How can a nanobody grip a surface that mixes charged side chains with greasy ones? This site on a DUF4440 domain-containing protein from Cyanobacteriota has acidic and basic groups on its helices and loops, and aromatic and aliphatic groups on its strands. A binder must cover the nonpolar parts without burying charges unpartnered.

Target sequence: MNSVMIETIRNFSKRWNEMSATKNLSGMVALYATDTLWLPPNDARSIGTIAVRETYERLFQAQNISLVHTTDNIMVSKLGDMATEIGAYELSMDTPQGEFKDKGKYFFLLIKVDGEWKIAADMFNSDKPVLEQRS

Starting nanobody: QVQLQESGGGLVQPGGSLRLSCAASGDISEFSRTGWYRQSPGKQRELVATISSFGRANHVYSVKGRFTISRENAKNAWYLQMNSLKPEDTGVYYCHASIFWYVLSWGQGTQVTVSS

A model of the two together, with the target as the first chain:
């Protein structure tokens, strides 16, 4: 196991949390590869950063928004050119009906682009039950 | 809560067209995504298409090029134009509305039947 490379991915995750905490939209979007796969729940997949930007623009405008990642597991390829990160997210914000909270998990596929780590795929979903369809 | 109602379903021949409408009882500006699911007999409900409050549409592969989703925030409505309909498109179509990654509201469903 390459512990130096794993620590590099942990530092990437800290930077992701910094962009979230400071609501830095351009800095957040810059962490994603230009052809990233955006894989949210309850939606078709998207390619590219337009969906990423739309999502974080909306989130960063929410009252008292907090979105934090906690890293659980990192794996690095033998060549050190790809990595995976699995973790938990916590989301909270204020709404007119009170505080909204959510917890879930995320998966990052990370690739090295010109010496910099970028998110090549981002898949996530809530730990809460999906609303049942009426039939 | 905002209530959703579908209209525009019906019986149509293969190759035909239908336009589904979803009307919301209130302001849809808070919904980051709105869209359509469908449920064929004996199958689970599946995604068809979504559209963001900014107008970015997303369609599943099986309907790309044949179906077009659109959204009118000012009218609290969104639509599904369905062209080149096939028997496998038969099912109950449900509109839905989401905030972030939560589906908050579903419609009652409208039947679409594609049969000769």
């Amino acid at each position: 196991m390459n512990s130096v490379m794993i620590e590099t991915i942990r530092n990437f995750s800290k930077r992701w949390n910094e962009m979230s905490a400071t609501k830095n939209l351009s800095g957040m979007v810059a962490l994603y590869a230009t052809d990233t796969l955006w894989l949210p729940p309850n939606d078709a997949r998207s390619i590219g950063t337009i969906a990423v930007r739309e999502t974080y623009e909306r989130l960063f405008q929410a009252q008292n928004i907090s979105l934090v990642h906690t890293t659980d597991n990192i794996m690095v390829s033998k060549l050190g050119d790809m990595a995976t990160e699995i973790g938990a997210y916590e989301l909270s914000m204020d709404t007119p009906q009170g505080e909204f909270k959510d917890k879930g998990k995320y998966f990052f596929l990370l690739i090295k682009v010109d010496g910099e780590w970028k998110i090549a795929a981002d898949m996530f979903n809530s730990d809460k039950p999906v609303l049942e369809q009426r039939s | 809560q905002v209530q959703l109602q579908e209209s525009g379903g019906g019986l149509v021949q293969p190759g035909g067209s239908l336009r589904l409408s979803c009307a919301a009882s209130g302001d849809i500006s808070e919904f980051s995504r709105t869209g359509w699911y469908r449920q064929s007999p004996g199958k689970q409900r599946e995604l068809v298409a979504t559209i963001s409050s900014f107008g970015r549409a997303n369609h599943v592969y099986s309907v790309k090029g044949r179906f077009t989703i659109s959204r009118e925030n000012a009218k609290n409505a969104w639509y599904l134009q369905m062209n080149s309909l096939k028997p496998e498109d038969t099912g109950v179509y449900y509109c839905h509305a989401s905030i972030f990654w939560y589906v908050l509201s579903w419609g009652q469903g409208t039947q679409v039947t594609v049969s000769s």

Every structure here, and every gain, loss or tie, is a computational estimate rather than a measurement. Numbering is sequential along each chain, not by an antibody scheme. Mutations are always in the binder, and each design is compared with the baseline, the best design so far.

## Design 1

Problem: What does S29G/T50E, in CDR1 and CDR2, do?

Solution: The design ranks lower, with no reliable pose. In the baseline, binder S29 hydrogen-bonds through its backbone to target R58, and binder T50 packs against and hydrogen-bonds to target D43. Glutamate may repel that aspartate, and glycine may loosen CDR1.

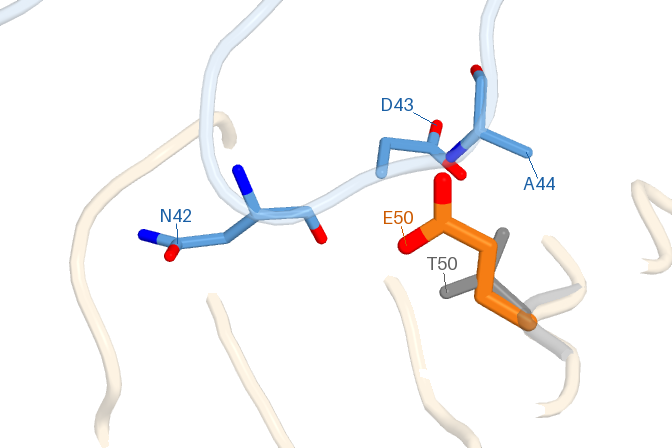
T50E laid onto the baseline pose near target N42, D43 and A44, with the old side chain gray, the new one orange and the target's residues blue. In every panel, a dashed line is a polar contact in that particular model; the text goes by what most predictions agree on, which may be fewer bonds.

## Design 2

Problem: How does E30D, in CDR1, fare?

Solution: It is predicted to be neutral. The shorter acid keeps the backbone hydrogen bond to target R58, which needs no particular side chain, and adds packing on target P96. The baseline stays.

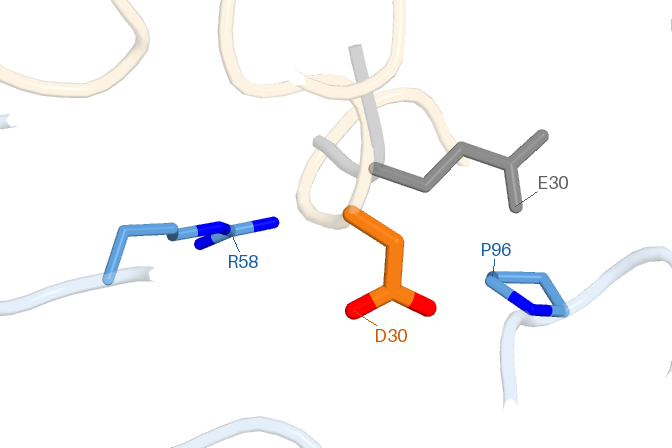
E30D with target R58 and P96.

## Design 3

Problem: What follows from R56Q/H96T, in CDR2 and CDR3?

Solution: The pair is predicted to be harmless. Binder R56 forms a salt bridge with target E54, hydrogen-bonds to target S46 and packs on target A51; glutamine only grazes E54. Binder position 96 makes no lasting contact either way. The pose shifts, and binder F100's neighbour W101 loses its backbone bond to target N42, while binder Q1 and V2 gain bonds to target Q97, perhaps compensating. Neither mutation is kept.

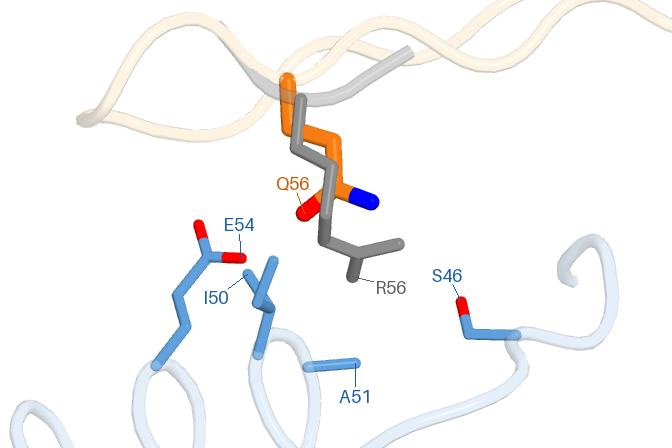
R56Q with target S46, A51 and E54.

## Design 4

Problem: What is the effect of T50H/L104T, in CDR2 and CDR3?

Solution: The design is expected to be a weaker binder, and its placement is uncertain. Binder L104 only brushes target L131, so suspicion falls on histidine, which may be too bulky to replace threonine against target D43.

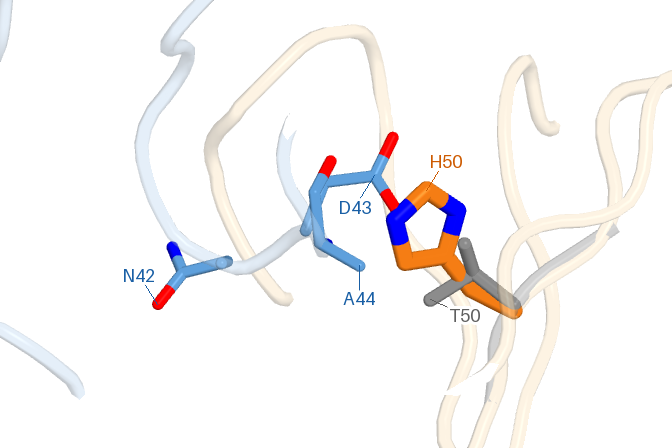
T50H laid onto the baseline pose near target N42, D43 and A44.

## Design 5

Problem: How does F31N/F100L, in CDR1 and CDR3, compare?

Solution: It ranks far lower and yields no dependable pose. Binder F100 packs on target R58, L59 and M93, a patch that leucine may fill less well. Binder F31 hardly reaches target R58, but its ring could support CDR1's shape.

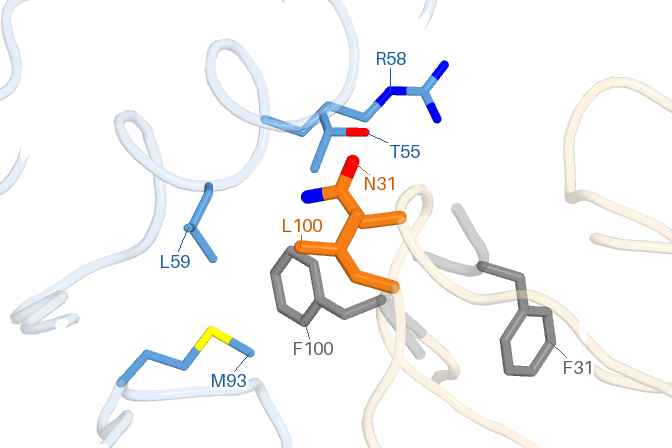
F31N/F100L with target T55, R58, L59 and M93.

## Design 6

Problem: What does Y102V, in CDR3, do?

Solution: The design ranks about the same. Valine still packs on target F100 and D102, but loses tyrosine's hydrogen bond to that aspartate and its contact with target S126. New packing, of binder I99 on target F100 and binder W106 on target L131, may offset this. The baseline retains tyrosine.

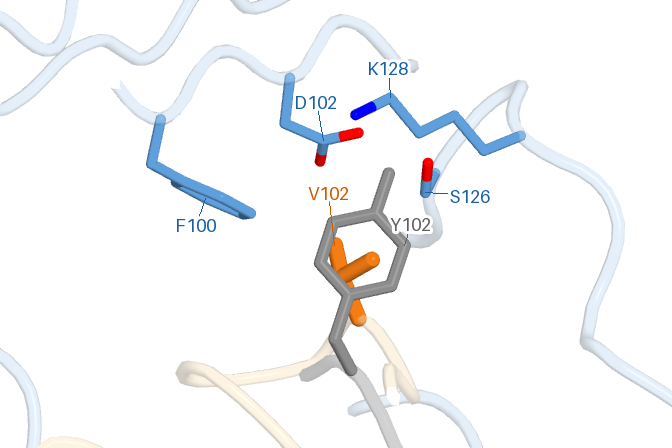
Y102V with target F100, D102 and S126.

## Design 7

Problem: What comes of T50N/R56W, both in CDR2?

Solution: The pair is predicted to be deleterious, leaving the pose unresolved. Tryptophan cannot reproduce arginine's salt bridge to target E54, and asparagine may fit target D43 less well than threonine. Either could be responsible.

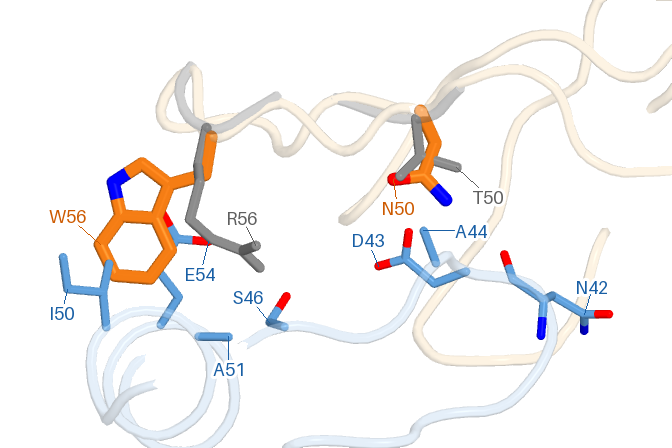
T50N/R56W laid onto the baseline pose near target D43, S46 and E54.

## Design 8

Problem: How does T50D/W101F, in CDR2 and CDR3, fare?

Solution: It ranks lower, without a trustworthy pose. Aspartate would bring a like charge to target D43. Binder W101 packs on target P41 and F124 and hydrogen-bonds to target Y89, a bond phenylalanine cannot make. All four replacements of binder T50 accompany a decline, suggesting that its small hydroxyl-bearing side chain matters, though none is tested alone.

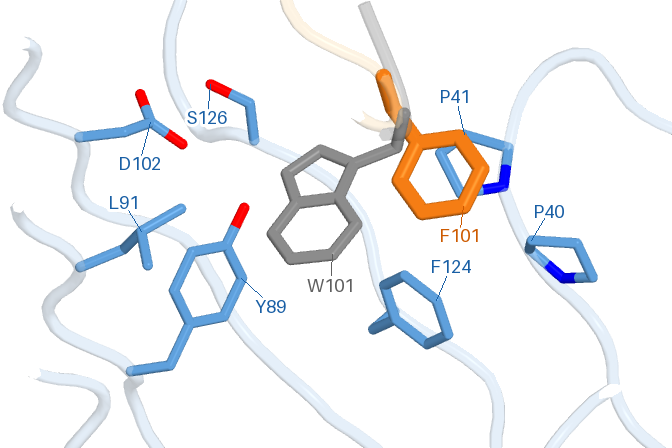
W101F with target P41, Y89 and F124.

## Design 9

Problem: What is the effect of S32D/V103I, in CDR1 and CDR3?

Solution: The modelled interface improves, and both mutations enter the baseline. Binder S32 packs on target R58; aspartate touches it more lightly but offers a complementary charge. Isoleucine packs on target N42 as valine does, with one more carbon. The contacts do not reveal which change helps.

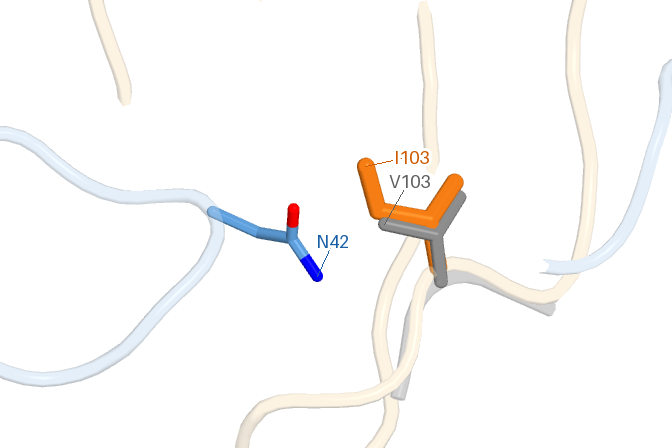
V103I with target N42.

## Design 10

Problem: What follows from F31P/F100Y, in CDR1 and CDR3?

Solution: The pair is predicted to be harmful. Proline grazes target R58 as phenylalanine does, and tyrosine keeps the packing on target R58, L59 and M93. Elsewhere, binder F54 loses contact with target R58, and binder R45 approaches the like charge of target R134. A hydroxyl may suit the greasy patch poorly, or proline may distort CDR1.

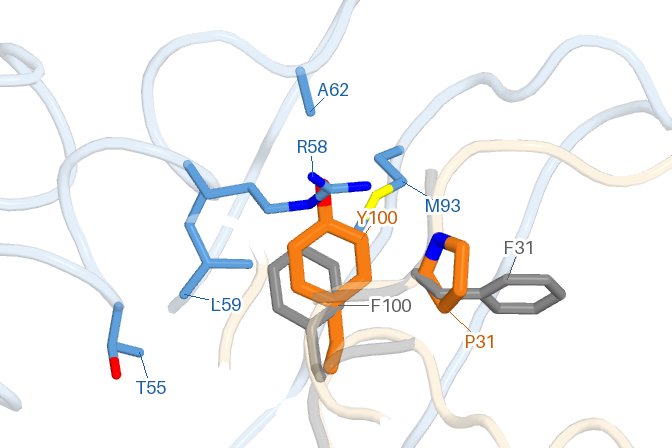
F31P/F100Y with target R58, L59 and M93.

## Design 11

Problem: What does L104V, in CDR3, do?

Solution: It is predicted to be beneficial and joins the baseline. Neither side chain makes lasting contact with the target, so contacts leave the gain unexplained. Valine's preference for extended backbones might steady CDR3.

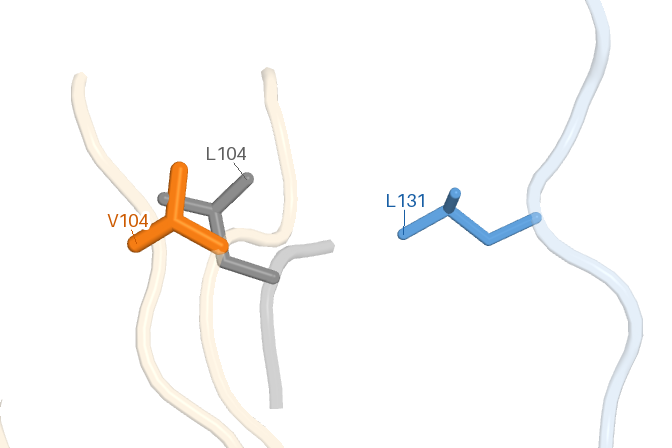
L104V with target L131.

## Design 12

Problem: How does F54L/R56K, both in CDR2, compare?

Solution: The modelled interface deteriorates sharply. Binder F54 lies across target E54, E57 and R58, whereas leucine reaches only E54. Lysine still packs on target I50 and E54 but loses arginine's salt bridge, its hydrogen bond to target S46 and its contact with target A51. Since design 3 tolerates losing this arginine, the combined losses may be what matters.

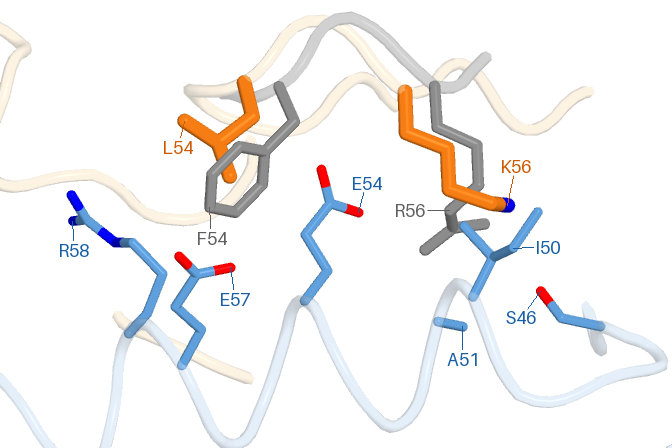
F54L/R56K with target S46, I50, A51, E54, E57 and R58.

## Design 13

Problem: What comes of F54Y/W101F, in CDR2 and CDR3?

Solution: The design is expected to be a stronger binder and becomes the baseline. Tyrosine packs on target E54 and E57 but no longer R58. Binder F101 gives up tryptophan's contacts with target L59, Y89 and L91, keeps P41, F124 and the backbone bond to N42, and gains W38, P40 and D43.

Binder E30 also gains a hydrogen bond to target T95 and packing on P96 and Q97, while binder D32 loses a salt bridge and binder F100 loses packing, both with target R58. The smaller ring at 101 may let the loops reseat, though neither mutation is isolated. This result points toward T50D as the trouble in design 8.

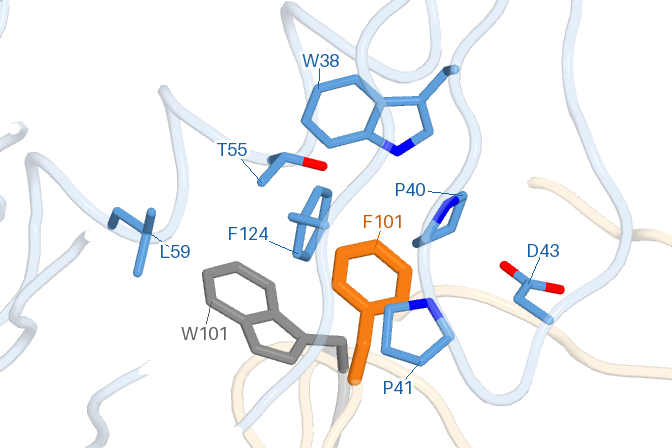
W101F with target W38, P40, P41, D43 and F124.

## Design 14

Problem: How does S29R/Y54R, in CDR1 and CDR2, fare?

Solution: The pair is predicted to be neutral. Binder R29 keeps the backbone bond to target R58. Binder R54 trades ring packing for a salt bridge with target E57, while binder E30 loses its bond to target T95. These changes may cancel, and the baseline stands.

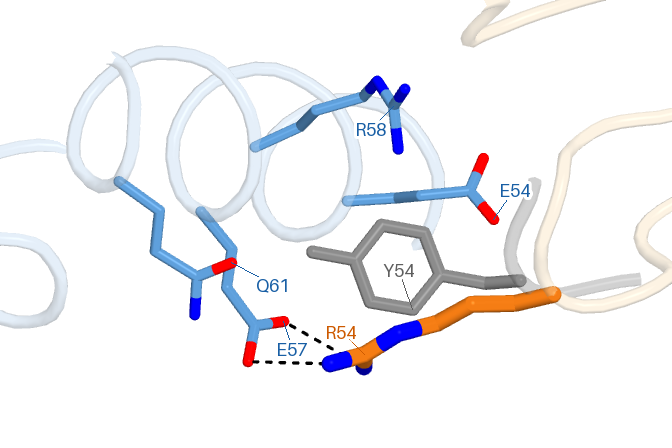
Y54R with target E54, E57 and R58.

## Design 15

Problem: What is the effect of S53T/Y54E, both in CDR2?

Solution: The ranking hardly moves. Threonine hydrogen-bonds to target R58, which serine only skims. The new glutamate loses tyrosine's packing and sits near the like charge of target E54, perhaps cancelling that gain. Neither mutation is carried forward.

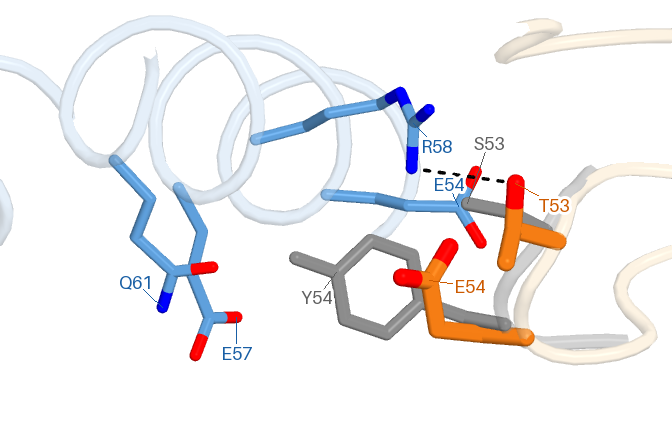
S53T/Y54E with target E54, E57 and R58.

## Design 16

Problem: What follows from Y102W/V104G, both in CDR3?

Solution: The design is expected to be a much weaker binder. Binder Y102 packs on target F100 and K128 and hydrogen-bonds to the backbone of target P129. Tryptophan keeps only the F100 contact, adding target P41, N125 and S126. Glycine grazes the target's tail, where valine brushes target F100 and L131. The pose shifts, and despite some new contacts, binder E30 loses target T95 and Q97, and binder N58 loses its bond to target D43. Extra bulk, extra flexibility or both may displace CDR3.

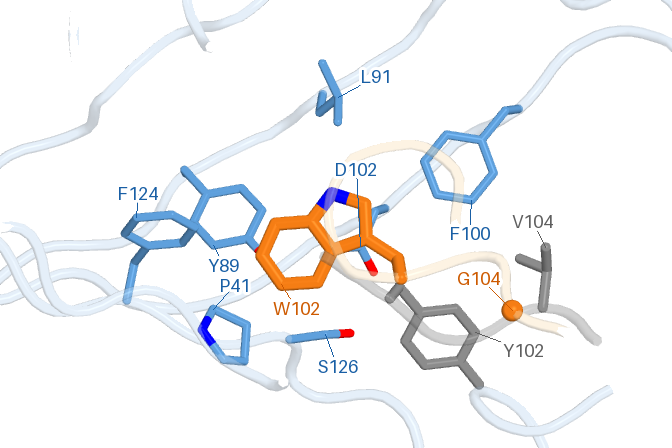
Y102W/V104G with target P41, F100 and S126.

## What this target wants

The best design is design 13, carrying S32D/F54Y/W101F/V103I/L104V. It ranks far higher than the start, and its interface is predicted with confidence.

Final nanobody: QVQLQESGGGLVQPGGSLRLSCAASGDISEFDRTGWYRQSPGKQRELVATISSYGRANHVYSVKGRFTISRENAKNAWYLQMNSLKPEDTGVYYCHASIFFYIVSWGQGTQVTVSS

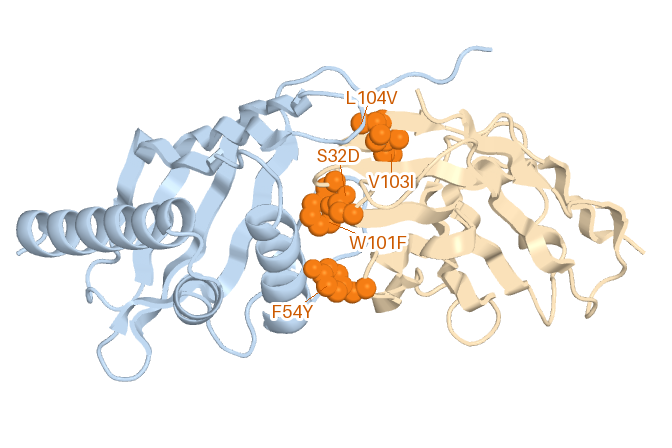
The final complex, with the target pale blue, the binder pale orange and side chains that differ from the start as orange spheres.

The predictions favor a nonpolar CDR3 core: phenylalanine at binder 100 against target L59, Y89, L91 and F124, and at binder 101 against target W38, P40 and P41. They also favor isoleucine at binder 103 against target N42, and valine at 104. Binder 102 takes tyrosine or, in an earlier baseline, valine.

Around this core, they favor polar partners for the target's acids: binder R33, T50 and N58 for target D43, and binder S52 and R56 for target E54. Binder 54 suits tyrosine but tolerates either charge in the pairs tested. CDR1 holds target R58 through the backbone at binder 29 and 30, with aspartate at 32 nearby.

The changes to avoid, all tested only in pairs, are acidic or larger residues at binder 50, replacement of both binder phenylalanines 31 and 100, F54L with R56K, and Y102W with V104G.